# Editing a minibinder against an Sm domain protein

The surface this binder covers is a largely hydrophobic patch, formed by a helix and neighboring strands and bordered by loops and charged side chains. It belongs to an Sm domain-containing protein from Saccharomycetales yeasts. The binder is a helical miniprotein of 69 residues. All structures and binding effects here are computed, not measured.

Target sequence: MSEEIVEQPILPLEIIDKSVGNKVKVLMTSDKEFYGKLIGFDDYVNMVLEDVVEIDNEGTKSDPVKKMLLNGGHVAMIIPDVVA

Starting binder: SKEEEEIIKELLELMKEISPKLYKIYKKEVEKGNVDVDIALFPAHKYAKKNGREKDIEEIYEKWKKLKQ

Folding the sequences together gives this model.
């Protein structure tokens, strides 16, 4: 019988890692959206963004915020964004 | 592609079983054409793991990787 532990689940962290240093859109469970440069993240999806603009559910943009920590418990989706 | 649509459908069903709120958000983005399984899976894995569904999300990712080869 073969029961080797090959590896822990491999998820697309590579795509998220590639997004570090680049702009991403982060969708929150509250329907708020944040656009900013992804500086870092952890296994709990806590994230640090720079130069962050919040867009509320009516499309209103905030003034930019220099640095923001997003709580992973409230993150629904991360969309890597390559500015065209 | 039909295969991509089936994989995305599996992801949506898993999210629906985990949380109606997440399902609604994911479905909305799928309808916009914004959801790539690669980009959705990092936060989805966290939620799946918390709900005992880690194997299910891993299967979805493996299907997606094979499709994208």
């Amino acid at each position: 019988m073969s029961e080797e532990i090959v590896e822990q689940p491999i998820l697309p962290l590579e795509i998220i890692d590639k997004s570090v240093g680049n702009k991403v859109k982060v969708l929150m469970t509250s329907d708020k959206e944040f656009y900013g440069k992804l500086i870092g993240f952890d296994d709990y999806v806590n994230m640090v963004l720079e130069d962050v603009v919040e867009i509320d559910n009516e499309g209103t943009k905030s003034d930019p915020v220099k640095k923001m920590l997003l709580n992973g418990g409230h993150v629904a989706m991360i969309i890597p964004d390559v500015v065209a | 592609s039909k295969e991509e649509e089936e994989i995305i459908k599996e992801l949506l069903e898993l999210m629906k079983e985990i949380s109606p709120k997440l399902y609604k958000i994911y479905k909305k983005e799928v309808e916009k054409g914004n959801v790539d399984v690669d980009i959705a899976l990092f936060p989805a894995h966290k939620y799946a793991k918390k709900n005992g569904r880690e194997k299910d999300i891993e299967e979805i990712y493996e299907k997606w990787k094979k499709l994208k080869q």

Each mutant is made from, and compared with, the best binder so far, called the parent sequence.

## Y26F/E58D

Binder Y26, in helix 2, rests against target A76 and M77 and hydrogen-bonds to the A76 backbone. E58, in binder helix 4, has no stable contact. In the presence of Y26F/E58D, predicted binding appears essentially unaffected, and the parent sequence stays.

F26 loses the hydrogen bond but still touches target M77, suggesting that the hydroxyl is dispensable here.

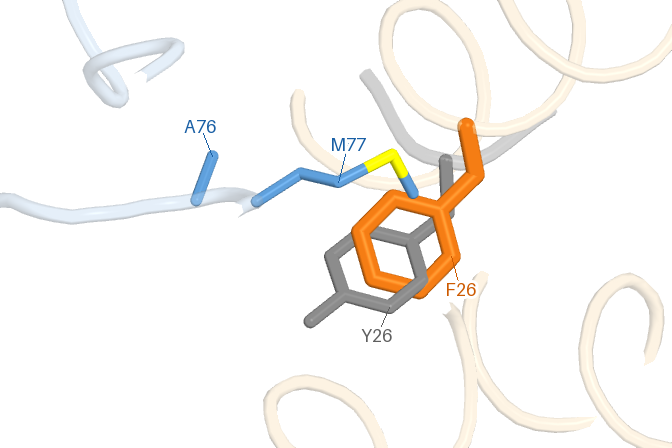
Y26F beside target A76 and M77, with the old side chain gray, the new one orange and target residues blue. Each close-up shows one of several predicted models, with close polar atoms joined by dashes; only those that persist from model to model count as bonds in the text.

## N34L/L41F/K46E/Y61F

Binder loop residue N34 grazes target I79, and L41 in helix 3 grazes P12. Binder K46, also in helix 3, contacts target Y44, V45 and the G72 backbone, while Y61 in helix 4 covers target I10, L11 and P12. Predicted binding is diminished by these edits.

The mutant cannot be placed reliably on the target, so contacts cannot explain the loss.

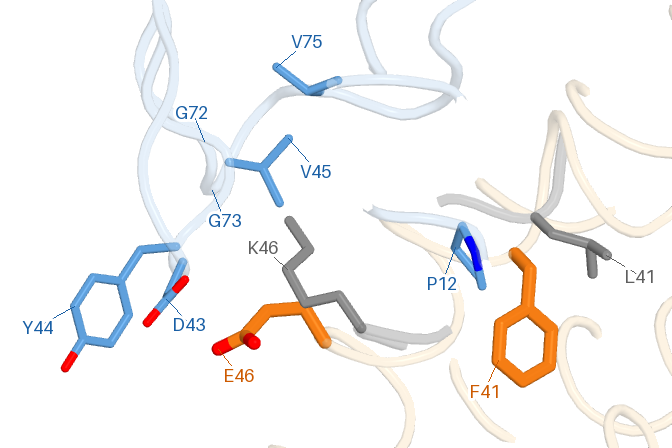
K46E and L41F with target P12, Y44, V45 and G72.

## Y47W

Binder Y47, in helix 3, lies against target V75 and hydrogen-bonds to its backbone. With Y47W, the design is predicted to bind better than the parent sequence, and the edit is carried forward.

W47 keeps both interactions and also reaches target T29 and G73. The larger indole probably covers more surface while still supplying a hydrogen-bond donor.

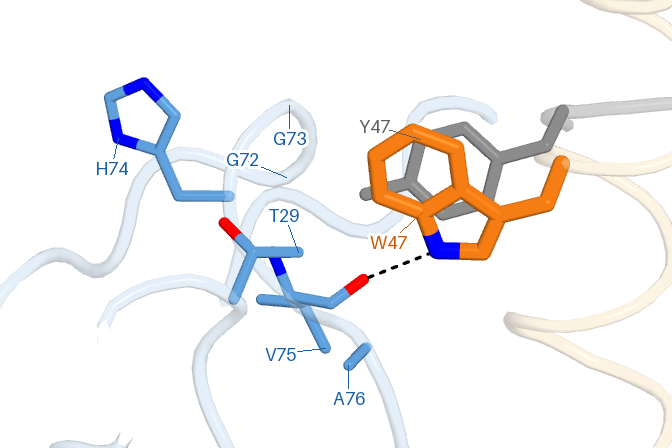
Y47W with target T29, G73 and V75.

## D38E/E58L

Binder D38, in helix 3, touches target I15, while E58 has no lasting partner. The D38E/E58L variant is a keeper, predicted to bind better.

The longer E38 adds a salt bridge to target K18, and L58 meets the nonpolar target residues P9, I10 and L11. Either change could account for the gain.

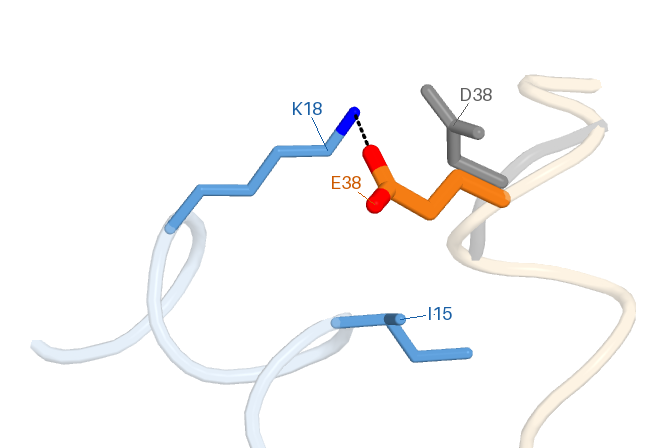
D38E with target I15 and K18.

## K32W/F42S

Binder K32, in helix 2, sits near the like charge of target K25. F42, in binder helix 3, nestles among target L13, I16, F41, V45 and I78. In the presence of K32W/F42S, predicted binding appears greatly diminished.

W32 finds no stable partner. S42 touches only target P12, bonding to its backbone, and the binder's salt bridges to target K18 disappear. Emptying a hydrophobic pocket is the likeliest cause, though the edits are not separated.

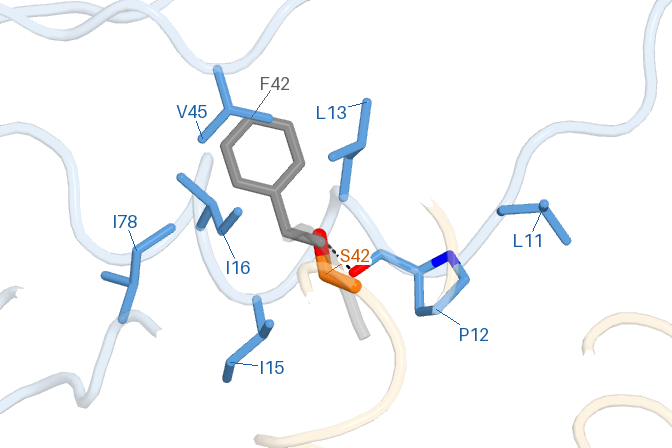
F42S with target P12, L13, I16, V45 and I78.

## E29Y

Here E29Y, in binder helix 2, is examined. The glutamate pairs with target K25 and lies across L27, M77 and I79, close to the like charge of target E33. Predicted binding is sharply diminished by the edit.

Y29 retains only target M77, and binder D36 loses target K18 and P80. The damage may reflect this wider shift as well as the lost K25 salt bridge.

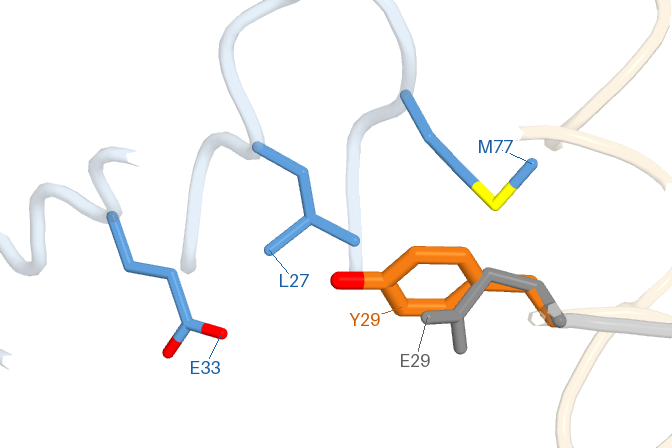
E29Y with target L27, E33 and M77, the old binder overlaid on the new pose.

## I39M/F42M

Binder I39, in helix 3, contacts target I16, K18, I78 and P80, beside the pocket holding binder F42. With I39M/F42M, the design is expected to be a far poorer binder than the parent sequence.

Both methionines still reach much of the same surface, although M42 misses target I78. Hydrophobicity alone seems insufficient: flexible chains may fit less snugly than a branched chain and a ring.

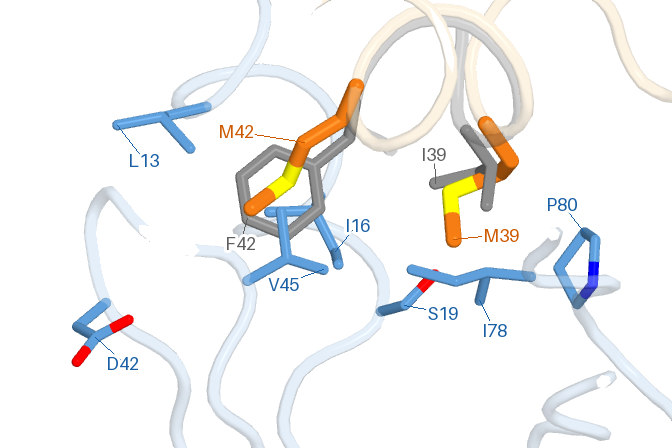
F42M and I39M with target L13, I16, V45, I78 and P80.

## K24R/P43F/K46R/N51F

In binder helix 3, P43 touches target A76, M77 and I78, and K46 meets target V45 and G72. Binder K24 (helix 2) and N51 (helix 3) lack stable contacts. This variant is predicted to bind better and becomes the parent sequence.

F43 keeps proline's partners and adds target I16, V45, M47 and V75. R24 forms a salt bridge with target D31, R46 bonds to the backbones of target Y44 and G72, and F51 remains unengaged. Fuller hydrophobic packing and removal of a helical proline are plausible benefits, but no single edit can be credited.

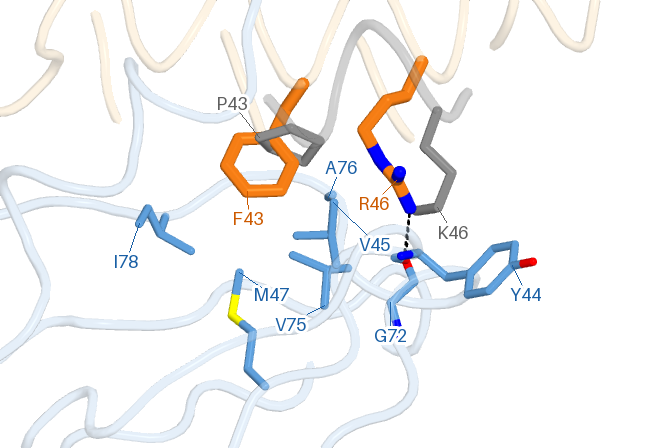
P43F and K46R with target Y44, V45, M47, G72 and V75.

## M15L/E29Y

Binder M15, in helix 1, makes no lasting target contact, while E29 still pairs with target K25. In the presence of M15L/E29Y, modelled binding appears diminished.

Y29 now lies against target K25, L27 and I79 and hydrogen-bonds to E33. The K25 salt bridge goes, and binder F42 loses target P12 and I15, but which change matters is unclear.

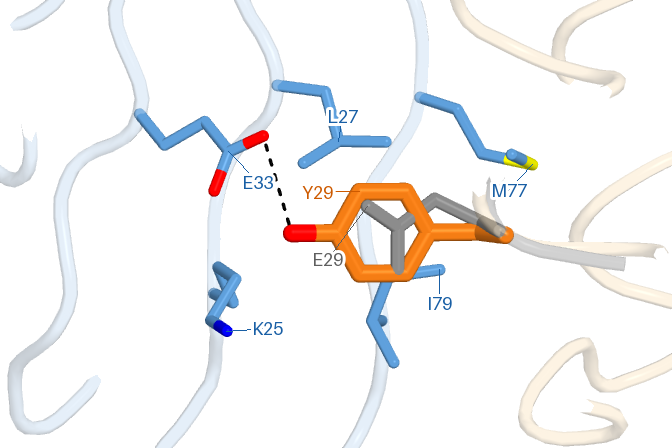
E29Y with target K25, L27, E33 and I79.

## K21G/L22H/R24M/L41H

Along binder helix 2, K21 bonds to the target T29 backbone, L22 touches target A76, and R24 pairs with target D31. Binder L41 brushes target L11. Predicted binding is greatly diminished by these edits.

No dependable arrangement of the complex emerges. Lost polar contacts or a helix loosened by glycine could contribute, but both are conjecture.

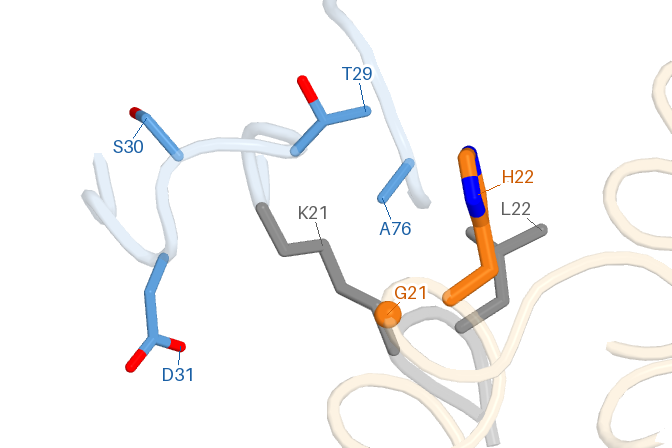
L22H and K21G with target T29, S30, D31 and A76.

## L11I/E29Y

The binder's own L11, in helix 1, has no stable target partner, and E29 spans target K25, L27, M77 and I79. With L11I/E29Y, predicted binding is on par with the parent sequence, which is retained.

Y29 hydrogen-bonds to both target K25 and E33, perhaps offsetting the lost salt bridge. The effect of tyrosine here seems to depend on the surrounding sequence.

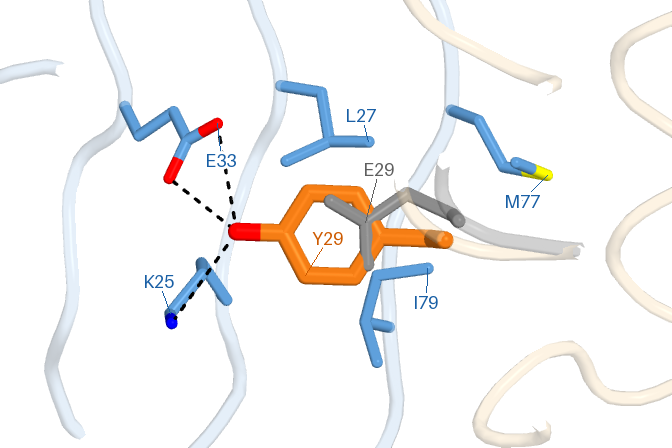
E29Y with target K25, L27, E33 and I79.

## Y26I/E29A/D36S/R46M

Binder Y26 and R46 hydrogen-bond to the target backbone, while E29 and loop residue D36 pair with target K25 and K18, respectively. This variant is predicted to bind worse and is dropped.

All those polar links vanish. I26 and A29 still touch target M77, but S36 disengages and M46 only skims the surface. The cost may be shared among the edits.

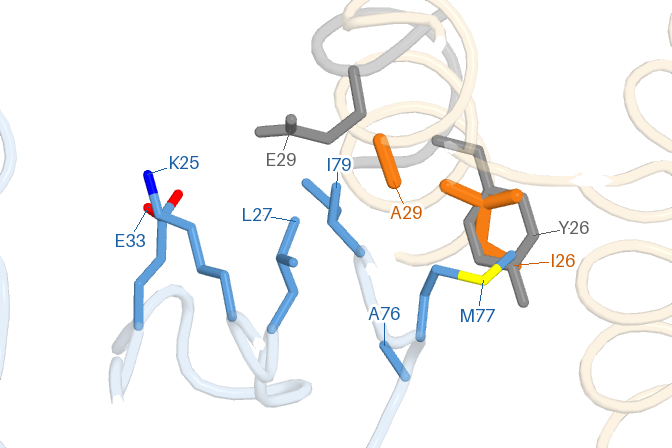
E29A and Y26I with target K25, A76, M77 and I79.

## Y26L

Binder Y26 covers target A76 and M77 and bonds to the A76 backbone. In the presence of Y26L, computed binding appears greatly diminished.

L26 scarcely reaches target M77, and binder E29 and V35 lose that residue too. Since phenylalanine was tolerated earlier, the ring probably matters more than the hydroxyl.

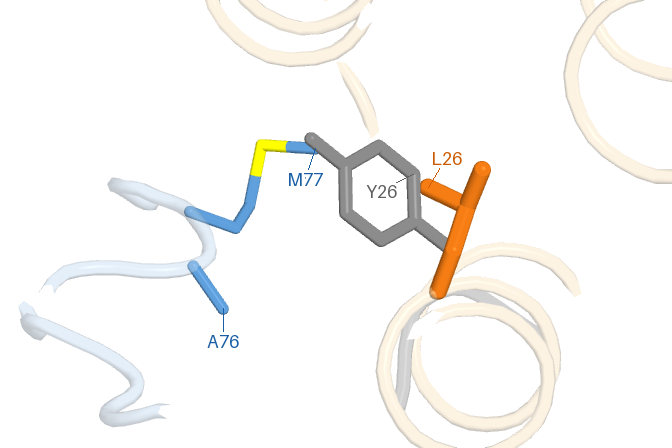
Y26L with target A76 and M77.

## E29W/W47E

Here E29W/W47E is examined. Binder E29 pairs with target K25, while W47 touches target T29 and bonds to the V75 and A76 backbone. Predicted binding is strongly diminished.

W29 lies against target K25, L27 and I79 without a salt bridge, and E47 makes no lasting contact. Glutamate offers neither indole's broad face nor its donor, which may explain part of the loss.

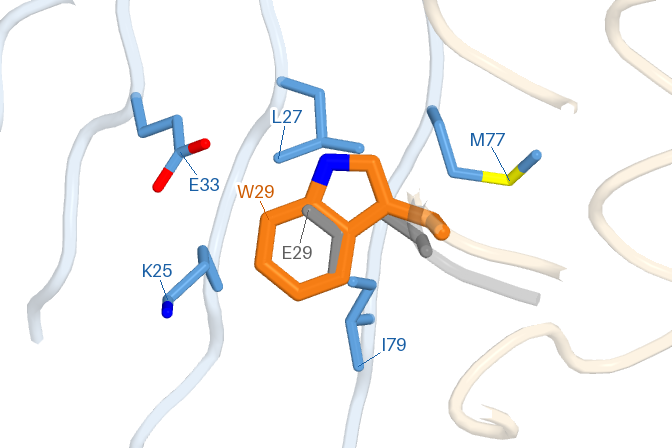
E29W with target K25, L27 and I79.

## Y26M/F42Y

Binder Y26 rests on target A76 and M77, and F42 is surrounded by target L11, P12, L13, I15, I16 and V45. With Y26M/F42Y, the design is predicted to bind far more poorly than the parent sequence.

M26 keeps only target M77, and Y42 only target L13, I16 and V45. A hydroxyl may suit this nonpolar pocket badly, but losing the ring at binder position 26 could be enough.

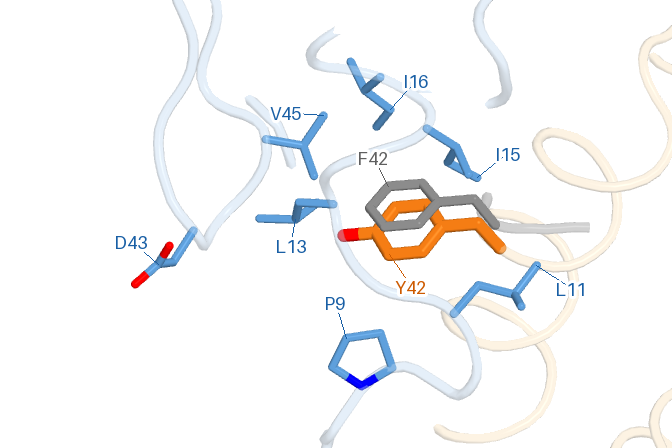
F42Y with target L11, L13, I15, I16 and V45.

## R46Y/L58T

Binder R46 touches target V45 and bonds to the Y44 and G72 backbones. Binder L58 now only grazes target P9 and L11. The R46Y/L58T variant is dropped, with weaker predicted binding.

Y46 touches just target G73, and T58 has no stable contact. The missing backbone hydrogen bonds are a plausible cause, though L58T may contribute.

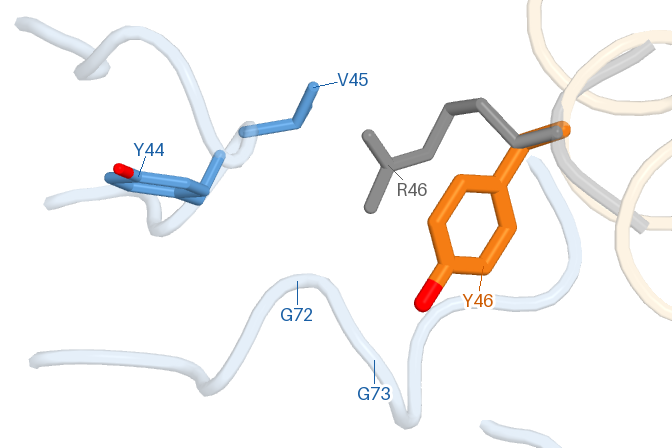
R46Y with target Y44, V45, G72 and G73.

## What the target wants

The best design combines Y47W, D38E/E58L and K24R/P43F/K46R/N51F. Its interface is modelled with confidence, and it is predicted to bind far better than the starting binder.

Final binder: SKEEEEIIKELLELMKEISPKLYRIYKKEVEKGNVDVEIALFFAHRWAKKFGREKDILEIYEKWKKLKQ

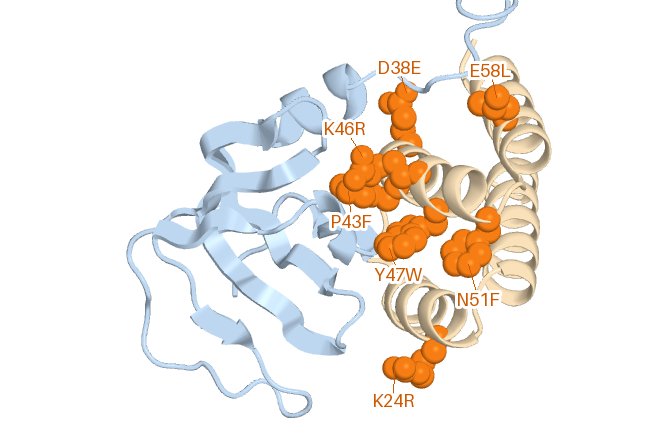
The final complex, with the target pale blue, the binder pale orange and side chains that differ from the start as orange spheres.

The predictions favor an aromatic core. Binder F42 and F43 fill the hydrophobic surface around target I16 and V45, with branched I39 alongside. Tryptophan at binder position 47 combines packing with backbone hydrogen bonds, and a ring at 26 covers target M77. Single edits support these last two preferences, while the others rest on combinations.

Around that core, the favored design pairs binder R24, E29 and D36 with target D31, K25 and K18, respectively, and places a long hydrogen-bond donor at binder position 46. The predictions argue against nonaromatic residues at binder position 26, replacing F42, or putting acids at 46 or 47. Bulky rings at binder position 29 at best break even.